The surface that this nanobody covers on its target, an anti-restriction SAMase, is built from several strands, a proline-rich loop and the end of the chain. It mixes aromatic and aliphatic side chains with charged ones. All structures and binding effects described here are predicted by computation; none has been measured.

Target sequence: MYRIYASAYRQSNAECVNLALHCKALRTVQDMFGVIPVTLTGKFDNAYELSMVFPVDGIYEIRQAVKLFCKAFEQDCIMVVTDDNDAIFMDSPYPGKPAGKFVSKTEAEMEAGQFTAWTYDGEQFWVVEA

Starting nanobody: QWQLVESGGGLVQAGGSLRLSCTASGFTEPPEQMGWYRQTAGNEREWVAWIFINGRTFYADSVKGRFTISRDNAKNTVYLQMNSLKPEDTAVYYCAADEKHDPRRVHVDYWGQGTPVTVSS

Modelled complex:
């Protein structure tokens, strides 16, 4: 089982445009993969954004998700997280590159640290640590 | 100028072992990340194992428990110990290195020329 973390946001867009793209991406993921993606809040590349997480079963579905987000939604990459919380950034045509461990952080740890990228699932913050 | 030189590939029977080595030269500082990828005929390259300068390791699910990556920072060398080899592990194995870690960079900075590994059934 893999988890896909991805965003349809672009920093050059107005927020209303980004929200519309996010909603379109949620619907497209549901249609393509037969799953209900969960909206996340977060920060990536020092900018706040909405993103999503959804499960996939294998490499074929991972490749479909890369094509969707990197081609159709023009994103630089998606993040794939394994059952062991290994975080892998993926982009077509590249073979993927491990980035670190996907680890939870408390609010106190977030306040004490200087994290430029994170997601929030409604209960915990999550970061990638090398 | 940089150079990655792989060695240790060859022919081995299923269940056997091989140890790959890759030495990085031409870098002003040790590469922050080194690893191994592999490629079978007609397919895209896939990551196998990756190691950061701080010793943290990452493995593809297909090799976990069988392969071990390690590095010698003084020699800028990365090793891949491959145990319990299967015919599915047959591929050209490529050394890879990034000079500096950037979690937004999905592209590998430097590649070796590759060392073929054949696992016979």
């Amino acid at each position: 089982m893999y988890r896909i973390y991805a965003s349809a946001y672009r920093q050059s867009n107005a927020e209303c445009v980004n929200l519309a793209l996010h909603c379109k991406a949620l619907r497209t993921v549901q249609d393509m993969f037969g799953v209900i993606p969960v909206t996340l809040t977060g920060k990536f590349d020092n900018a706040y954004e909405l993103s999503m997480v959804f499960p996939v079963d294998g490499i074929y579905e991972i490749r479909q998700a890369v094509k969707l987000f990197c081609k159709a939604f023009e994103q630089d990459c998606i993040m794939v997280v394994t059952d062991d919380n290994d975080a892998i950034f993926m982009d077509s045509p590249y073979p993927g590159k491990p980035a670190g461990k996907f680890v939870s952080k408390t609010e106190a740890e977030m306040e004490a640290g200087q994290f430029t990228a994170w997601t929030y699932d409604g209960e915990q913050f999550w970061v990638v640590e090398a | 100028q940089w150079q990655l030189v792989e060695s240790g590939g060859g022919l081995v029977q299923a269940g056997g072992s091989l140890r790959l080595s890759c030495t990085a030269s031409g870098f002003t500082e040790p590469p922050e990340q080194m690893g191994w990828y592999r490629q079978t005929a007609g397919n895209e390259r896939e990551w196998v194992a990756w190691i950061f300068i701080n010793g943290r390791t990452f493995y593809a699910d297909s090799v976990k428990g069988r392969f071990t990556i390690s590095r010698d920072n003084a020699k800028n060398t990365v090793y891949l110990q491959m145990n319990s080899l299967k015919p599915e592990d047959t591929a050209v194995y490529y050394c890879a290195a990034d000079e500096k870690h950037d979690p937004r960079r999905v592209h590998v900075d430097y590649w070796g020329q590759g060392t073929p590994v054949t696992v016979s059934s």

Residues are numbered sequentially along each chain, without an antibody numbering scheme. Every substitution is in the binder, and each trial is compared with the parent, the best design up to that point. The first parent is the starting nanobody, which cannot be placed on the target with confidence.

Trial 1 checks Phe58Met, in CDR2, and the prediction looks like an upgrade. The binder now takes a defined position, with Met58 resting against target Asp86, Ile88, Pro98 and Gly100. A flexible, unbranched side chain probably follows this patch better than a rigid ring does. The variant becomes the parent.

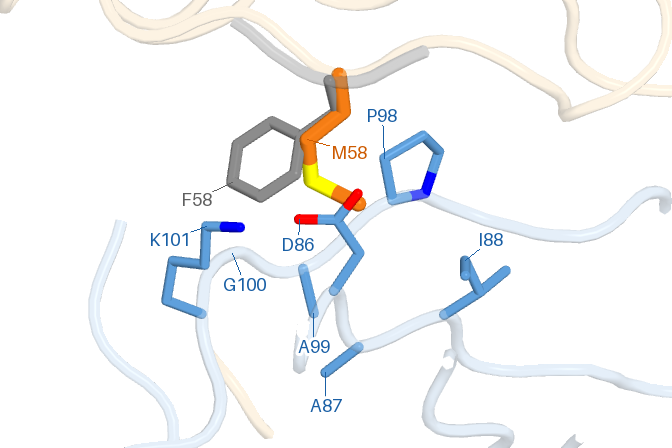
Phe58Met, with the old side chain in gray, the new one in orange, and target residues including Asp86, Ile88, Pro98 and Gly100 in blue. Throughout, dashed lines are the polar contacts of just the one model drawn; a bond that most other predictions lack is treated as absent in the text.

If Trp50Val + Phe52Trp + Met58Tyr is built into CDR2, as in trial 2, the target is expected to find a far looser partner. In the parent, Trp50 lies on target Pro98, while Phe52 covers target Ala99, Gly100 and Ala130. With both changed along with Met58, no reliable placement remains, and the loss cannot be assigned to one substitution.

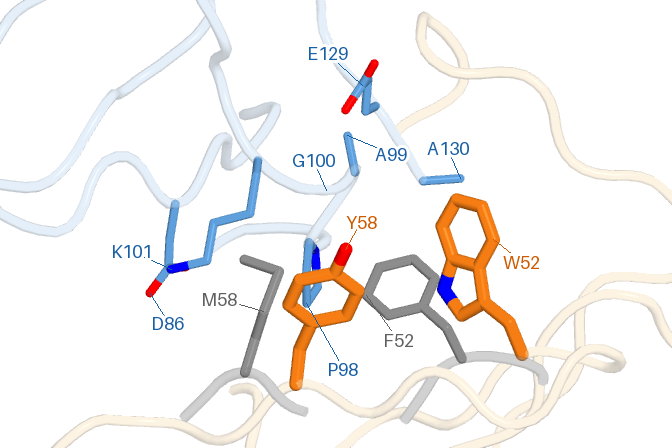
Met58Tyr and Phe52Trp beside target Asp86, Pro98, Ala99, Gly100 and Ala130.

In trial 3, Arg56Glu pushes predicted binding sharply downward. The parent's CDR2 arginine touches target Lys101 and Ala130 and hydrogen-bonds to the Ala130 backbone, whereas the variant has no dependable pose. Glutamate cannot donate that bond, and its charge may be unwelcome near target Glu129 and the chain terminus.

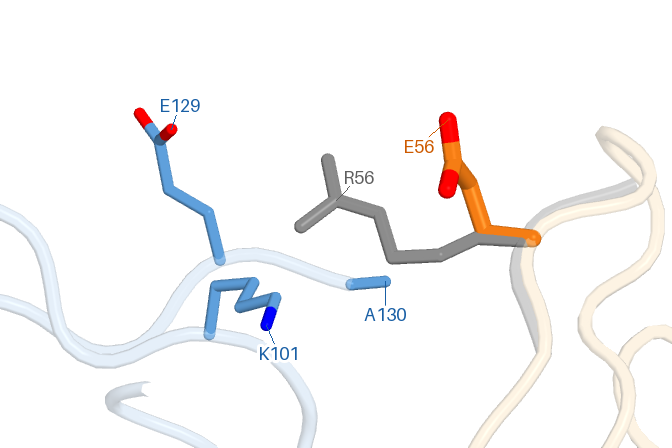
Arg56Glu, laid onto the parent's pose, with target Lys101, Glu129 and Ala130.

Trial 4 tests Met58Phe + Val106Ala + His107Arg, which is computed to be a large downgrade. In the parent's CDR3, Val106 meets target Cys77 and Phe89, and His107 lies against target Tyr94 while its backbone bonds to target Lys97. The variant loses its defined position. Restoring the starting phenylalanine could be enough to explain this, but the CDR3 changes may also contribute.

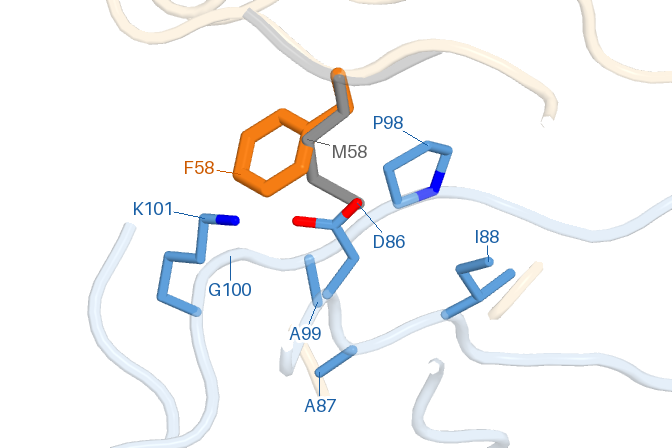
Met58Phe among target Asp86, Ile88, Pro98 and Gly100.

With Met58Leu in trial 5, the target is predicted to have a looser partner. Leucine keeps the contact with target Asp86 but gives up Ile88, Pro98 and Gly100, suggesting that the branched chain lacks methionine's reach. Binder Arg56 shifts from target Ala130 toward Gly100 and the like-charged Lys101. Binder Asn54 loses its hydrogen bond to target Ala130 and binder Lys64 its salt bridge to target Asp86, although binder His101 gains a bond to the target Ala99 backbone.

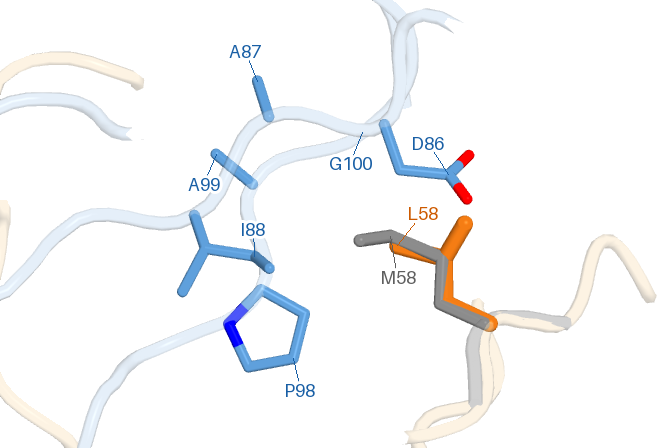
Met58Leu with target Asp86, Ile88, Pro98 and Gly100.

Arg104Trp, in trial 6, leaves modelled binding about where it was. The CDR3 arginine touches target Phe44; tryptophan adds target Phe89 and Ala117 and a hydrogen bond to Thr116, and binder His101 again bonds to target Ala99. The contacts do not explain why this broader footprint brings no gain, and the substitution is not kept.

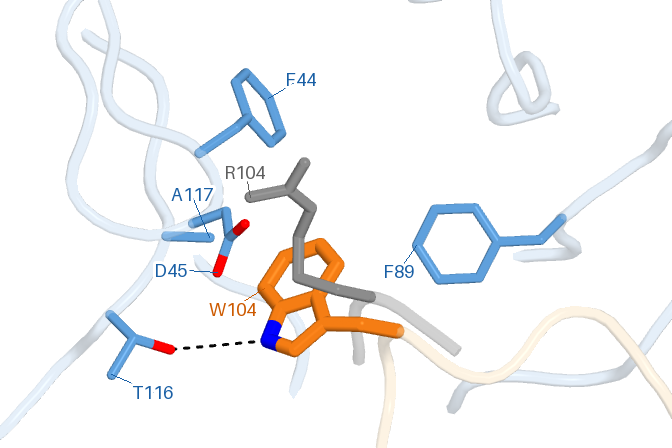
Arg104Trp near target Phe44, Phe89, Thr116 and Ala117.

Trial 7 examines Asp98Trp + Pro103Tyr in CDR3, and the prediction is a severe downgrade. The parent's Asp98 forms a salt bridge with target Lys97, while its Pro103 only grazes target Phe89 and Val128. The variant finds no convincing pose. Replacing a charge partner with a bulky ring is a plausible cause, though this trial does not separate the two changes.

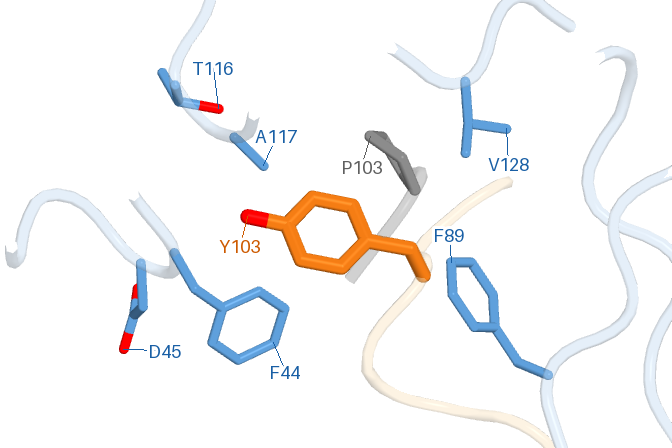
Pro103Tyr facing target Phe44, Phe89, Ala117 and Val128.

If the binder carries Trp50Leu + Arg105Gln, as in trial 8, it is expected to hold the target far more loosely. The parent sets Trp50 against target Pro98 and bonds to target Lys97 through the backbone of Arg105; the variant cannot be placed reliably. Because glutamine retains that backbone, suspicion falls on the lost ring-to-proline packing, but this remains an inference.

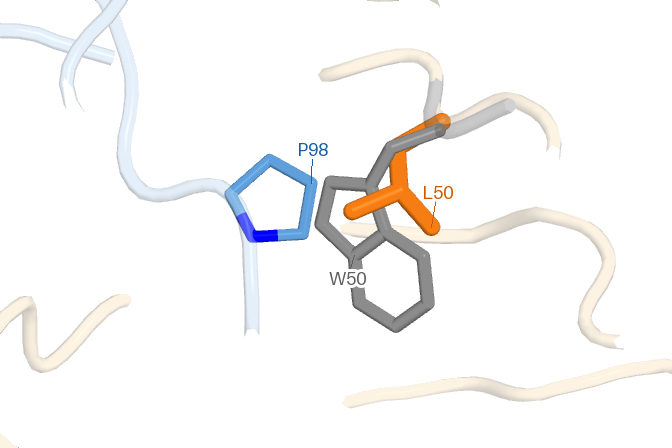
Trp50Leu next to target Pro98.

In trial 9, Met58Trp + Val106Tyr + His107Tyr drives computed binding steeply down. Larger aromatics replace residues that fit against target Ile88, Phe89 and Tyr94, respectively, and no trustworthy pose survives. Crowding at any of these sites could be responsible.

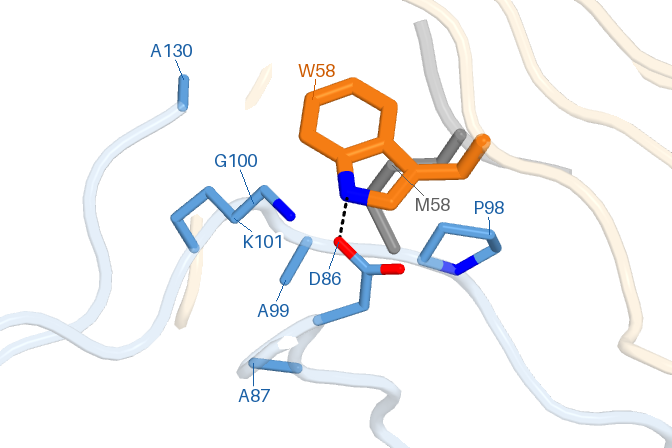
Met58Trp with target Asp86, Pro98, Gly100 and Ala130.

Trial 10 checks Gln33Glu + His107Thr, which emerges as a predicted upgrade. In CDR1, Gln33 only brushes target Lys97 and Pro98, whereas Glu33 forms a salt bridge with Lys97. Thr107 stays against target Tyr94 but lacks the histidine's backbone bond to Lys97. The added charge pair is a likely benefit, although neither change is tested alone. Both pass into the new parent.

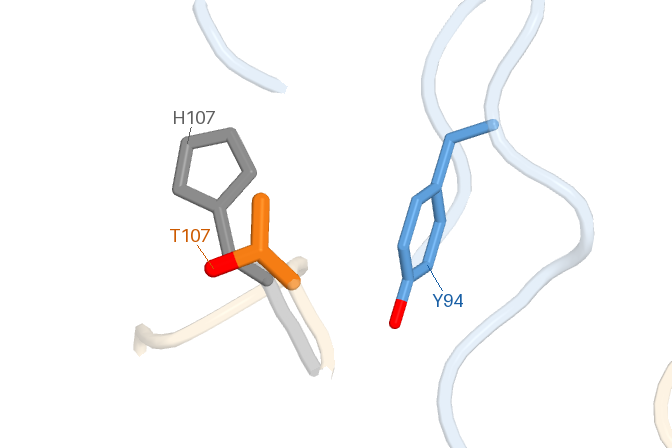
His107Thr beside target Tyr94.

Given Met58Tyr alone in trial 11, the binder is modelled as a far looser partner. Methionine's fit against target Asp86, Ile88, Pro98 and Gly100 gives way to an uncertain placement. This isolates position 58 and supports the inference that the patch accommodates aromatic rings poorly.

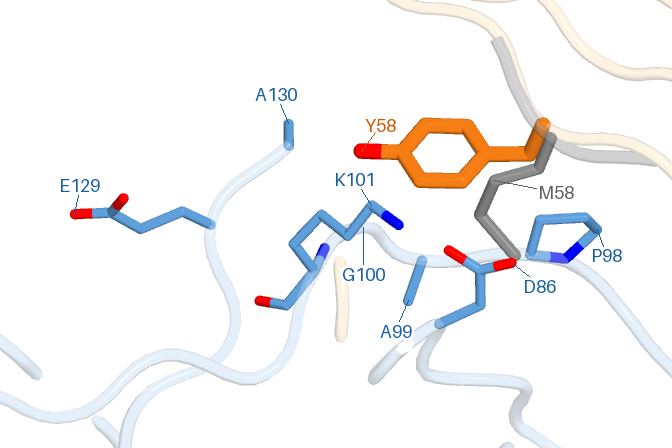
Met58Tyr near target Asp86, Pro98, Gly100 and Lys101.

Trp50Ile + Phe52Trp + Arg104Met, in trial 12, sends predicted binding far lower. The parent's Trp50 and Phe52 together cover target Lys97 through Gly100 and Ala130, and its Arg104 touches target Phe44 and pairs with Asp45. Both aromatic contacts and the charge are disturbed at once, leaving no clear pose and no single culprit.

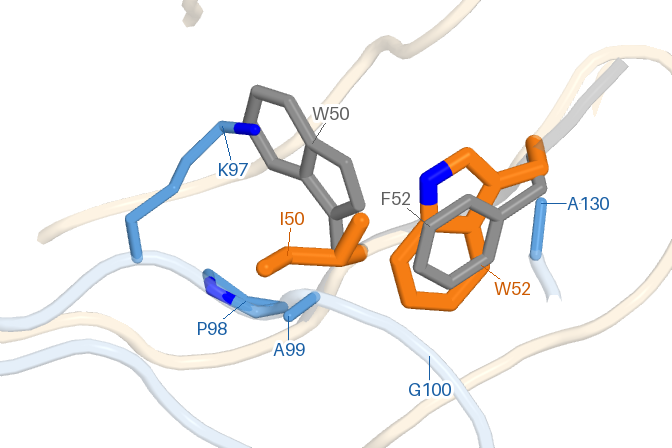
Phe52Trp and Trp50Ile, laid onto the parent's pose, with target Lys97 through Gly100 and Ala130.

Trial 13 tests His101Tyr, and the computed result is a large downgrade. The CDR3 histidine rests on target Ala130, and with tyrosine the binder has no secure position. Space at the end of the target chain may be too limited for the larger ring, though this contact alone hardly explains so great a loss.

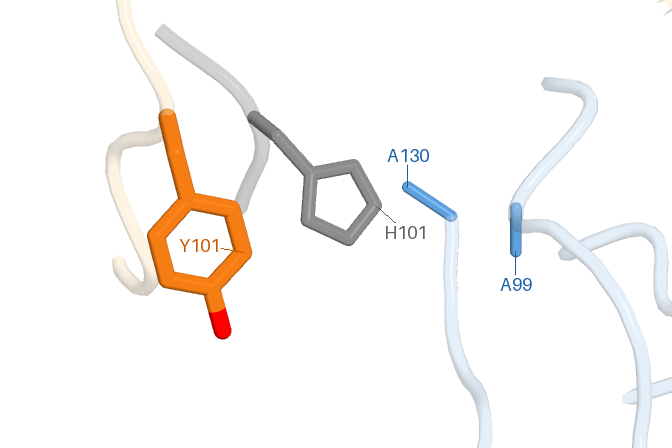
His101Tyr, laid onto the parent's pose, with target Ala99 and Ala130.

If Phe52Met + Arg56Lys + Thr107Asn is introduced, as in trial 14, a much looser partner is predicted. In this parent, Arg56 forms a salt bridge with target Asp86 and bonds to the backbone of target Glu129 and Ala130. Lysine keeps the charge but may not reproduce that network. The ring over target Ala99 and the threonine on target Tyr94 are also replaced, so the failure to settle into a pose has several possible sources.

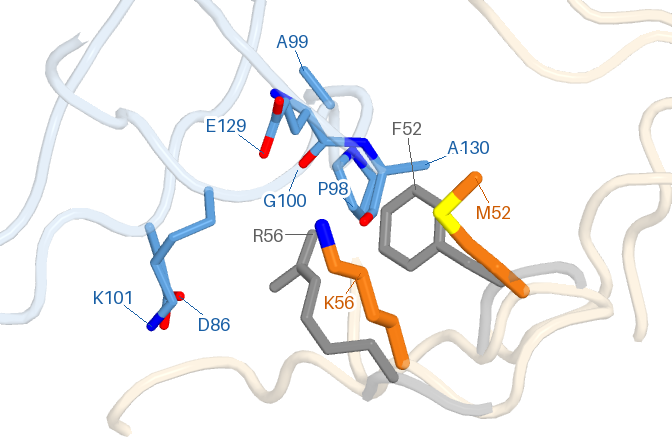
Arg56Lys and Phe52Met, laid onto the parent's pose, with target Asp86, Ala99, Glu129 and Ala130.

In trial 15, Pro103Tyr by itself moves predicted binding downward. Proline scarcely reaches target Phe89, whereas tyrosine lies against Phe89, Ala117 and Val128. The added nonpolar contact does not account for the decline, and the parent is retained.

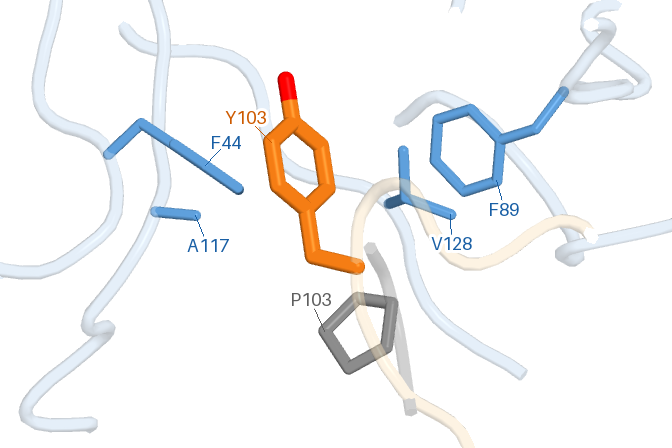
Pro103Tyr with target Phe44, Phe89, Ala117 and Val128.

Trial 16 examines Arg56Trp + Val108Met, which looks like a major downgrade in the prediction. Tryptophan cannot supply arginine's salt bridge to target Asp86, and the variant has no well-defined pose. Since the parent's Val108 only skims target Lys97, position 56 is the likelier cause, though it is not isolated here.

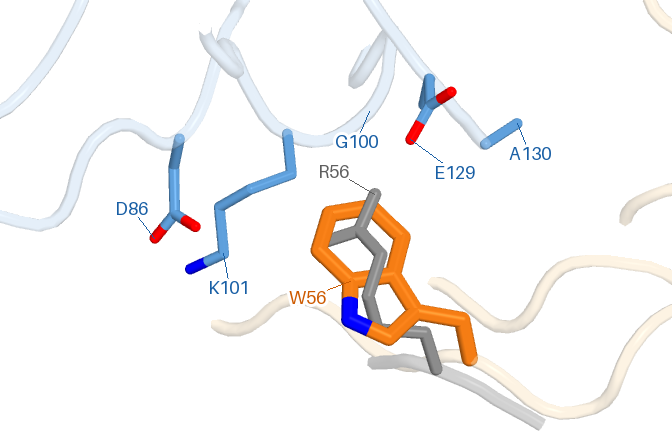
Arg56Trp among target Asp86, Gly100, Lys101, Glu129 and Ala130.

With Asp102Arg + Pro103Tyr + Val108Pro in trial 17, the target is expected to find a tighter partner. Tyr103 now reaches target Phe44 as well as Phe89, Ala117 and Val128. Before and after, binder position 102 makes no lasting contact and position 108 only grazes target Lys97. Binder Arg104 trades its salt bridge with target Asp45 for packing against Cys77 and Phe89, binder Val106 gains target Met90, and binder Trp47 leaves target Gly96. Because Pro103Tyr alone is unfavorable, one or both companions must matter, perhaps by reshaping CDR3. All three are carried forward.

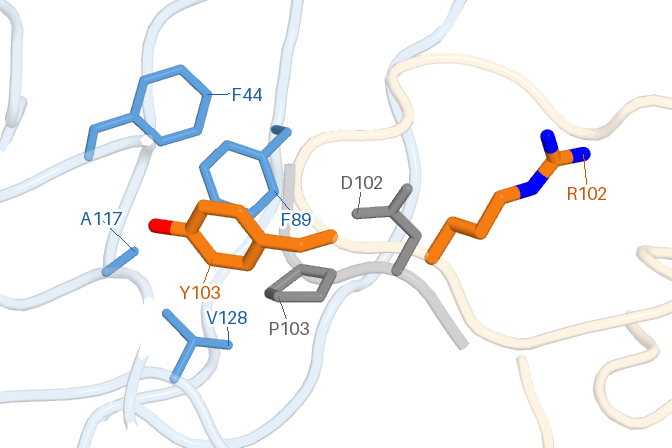
Pro103Tyr and Asp102Arg, shown with target Phe44, Phe89, Ala117 and Val128.

Arg56Glu + Arg104Met, in trial 18, pushes modelled binding far down. The parent's Arg56 touches target Ala130, and its Arg104 lies on target Phe44, Cys77 and Phe89. The variant adopts a different pose, in which Glu56 pairs with target Lys67 and Met104 sits among target Tyr2, Ile59, Ile62, Val80, Ile88 and Met90. These new contacts apparently do not make up for the arrangement that is lost.

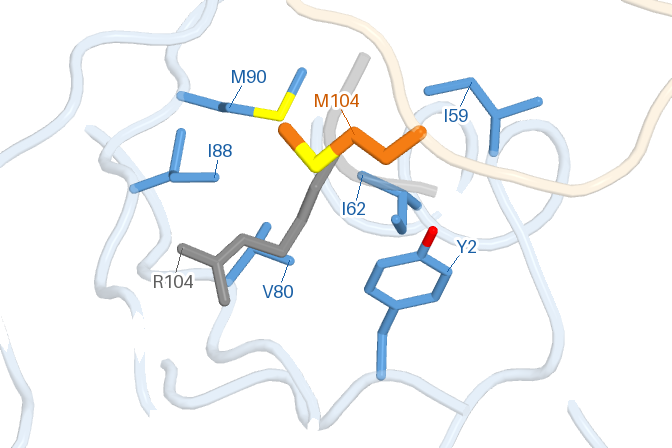
Arg104Met, with the parent laid onto the variant's pose, among target Tyr2, Ile59, Ile62, Val80, Ile88 and Met90.

The best design overall is that of trial 17, which carries Gln33Glu + Phe58Met + Asp102Arg + Pro103Tyr + His107Thr + Val108Pro. It is predicted to be far better than the starting nanobody, with moderate confidence in its interface.

Final sequence: QWQLVESGGGLVQAGGSLRLSCTASGFTEPPEEMGWYRQTAGNEREWVAWIFINGRTMYADSVKGRFTISRDNAKNTVYLQMNSLKPEDTAVYYCAADEKHRYRRVTPDYWGQGTPVTVSS

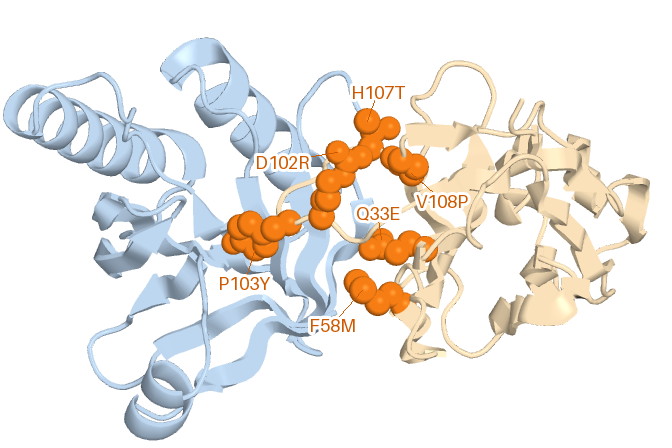
The final complex, with the target in pale blue, the binder in pale orange and side chains that differ from the start as orange spheres.

The predictions favor a binder that surrounds the target segment from Tyr94 to Gly100. Acidic side chains at binder positions 33 and 98 pair with target Lys97, the rings of binder Trp47, Trp50 and Phe52 cover target Pro98 and Ala99, and a flexible methionine at 58 spans target Ile88 and Pro98. Small side chains at 106 and 107 meet target Tyr94, while binder Asn54, Arg56 and His101 gather around target Ala130. The framework also contributes, with Tyr37 and Trp111 on target Pro95 and Lys64 paired with target Asp84 and Asp86. The aromatic patch at target Phe44 and Phe89 accepts arginine or tryptophan at 104, but tyrosine at 103 is favored only alongside the changes at 102 and 108.

The predictions disfavor an aromatic ring or leucine at 58, an acid at 56 and tyrosine at 101. Every combination that replaces binder Trp50, Phe52, Arg56, Asp98 or Val106 also fares poorly, so these are best retained, although their individual shares are mostly unresolved. Bulk added simply to touch more of this target brings no dependable gain in predicted binding.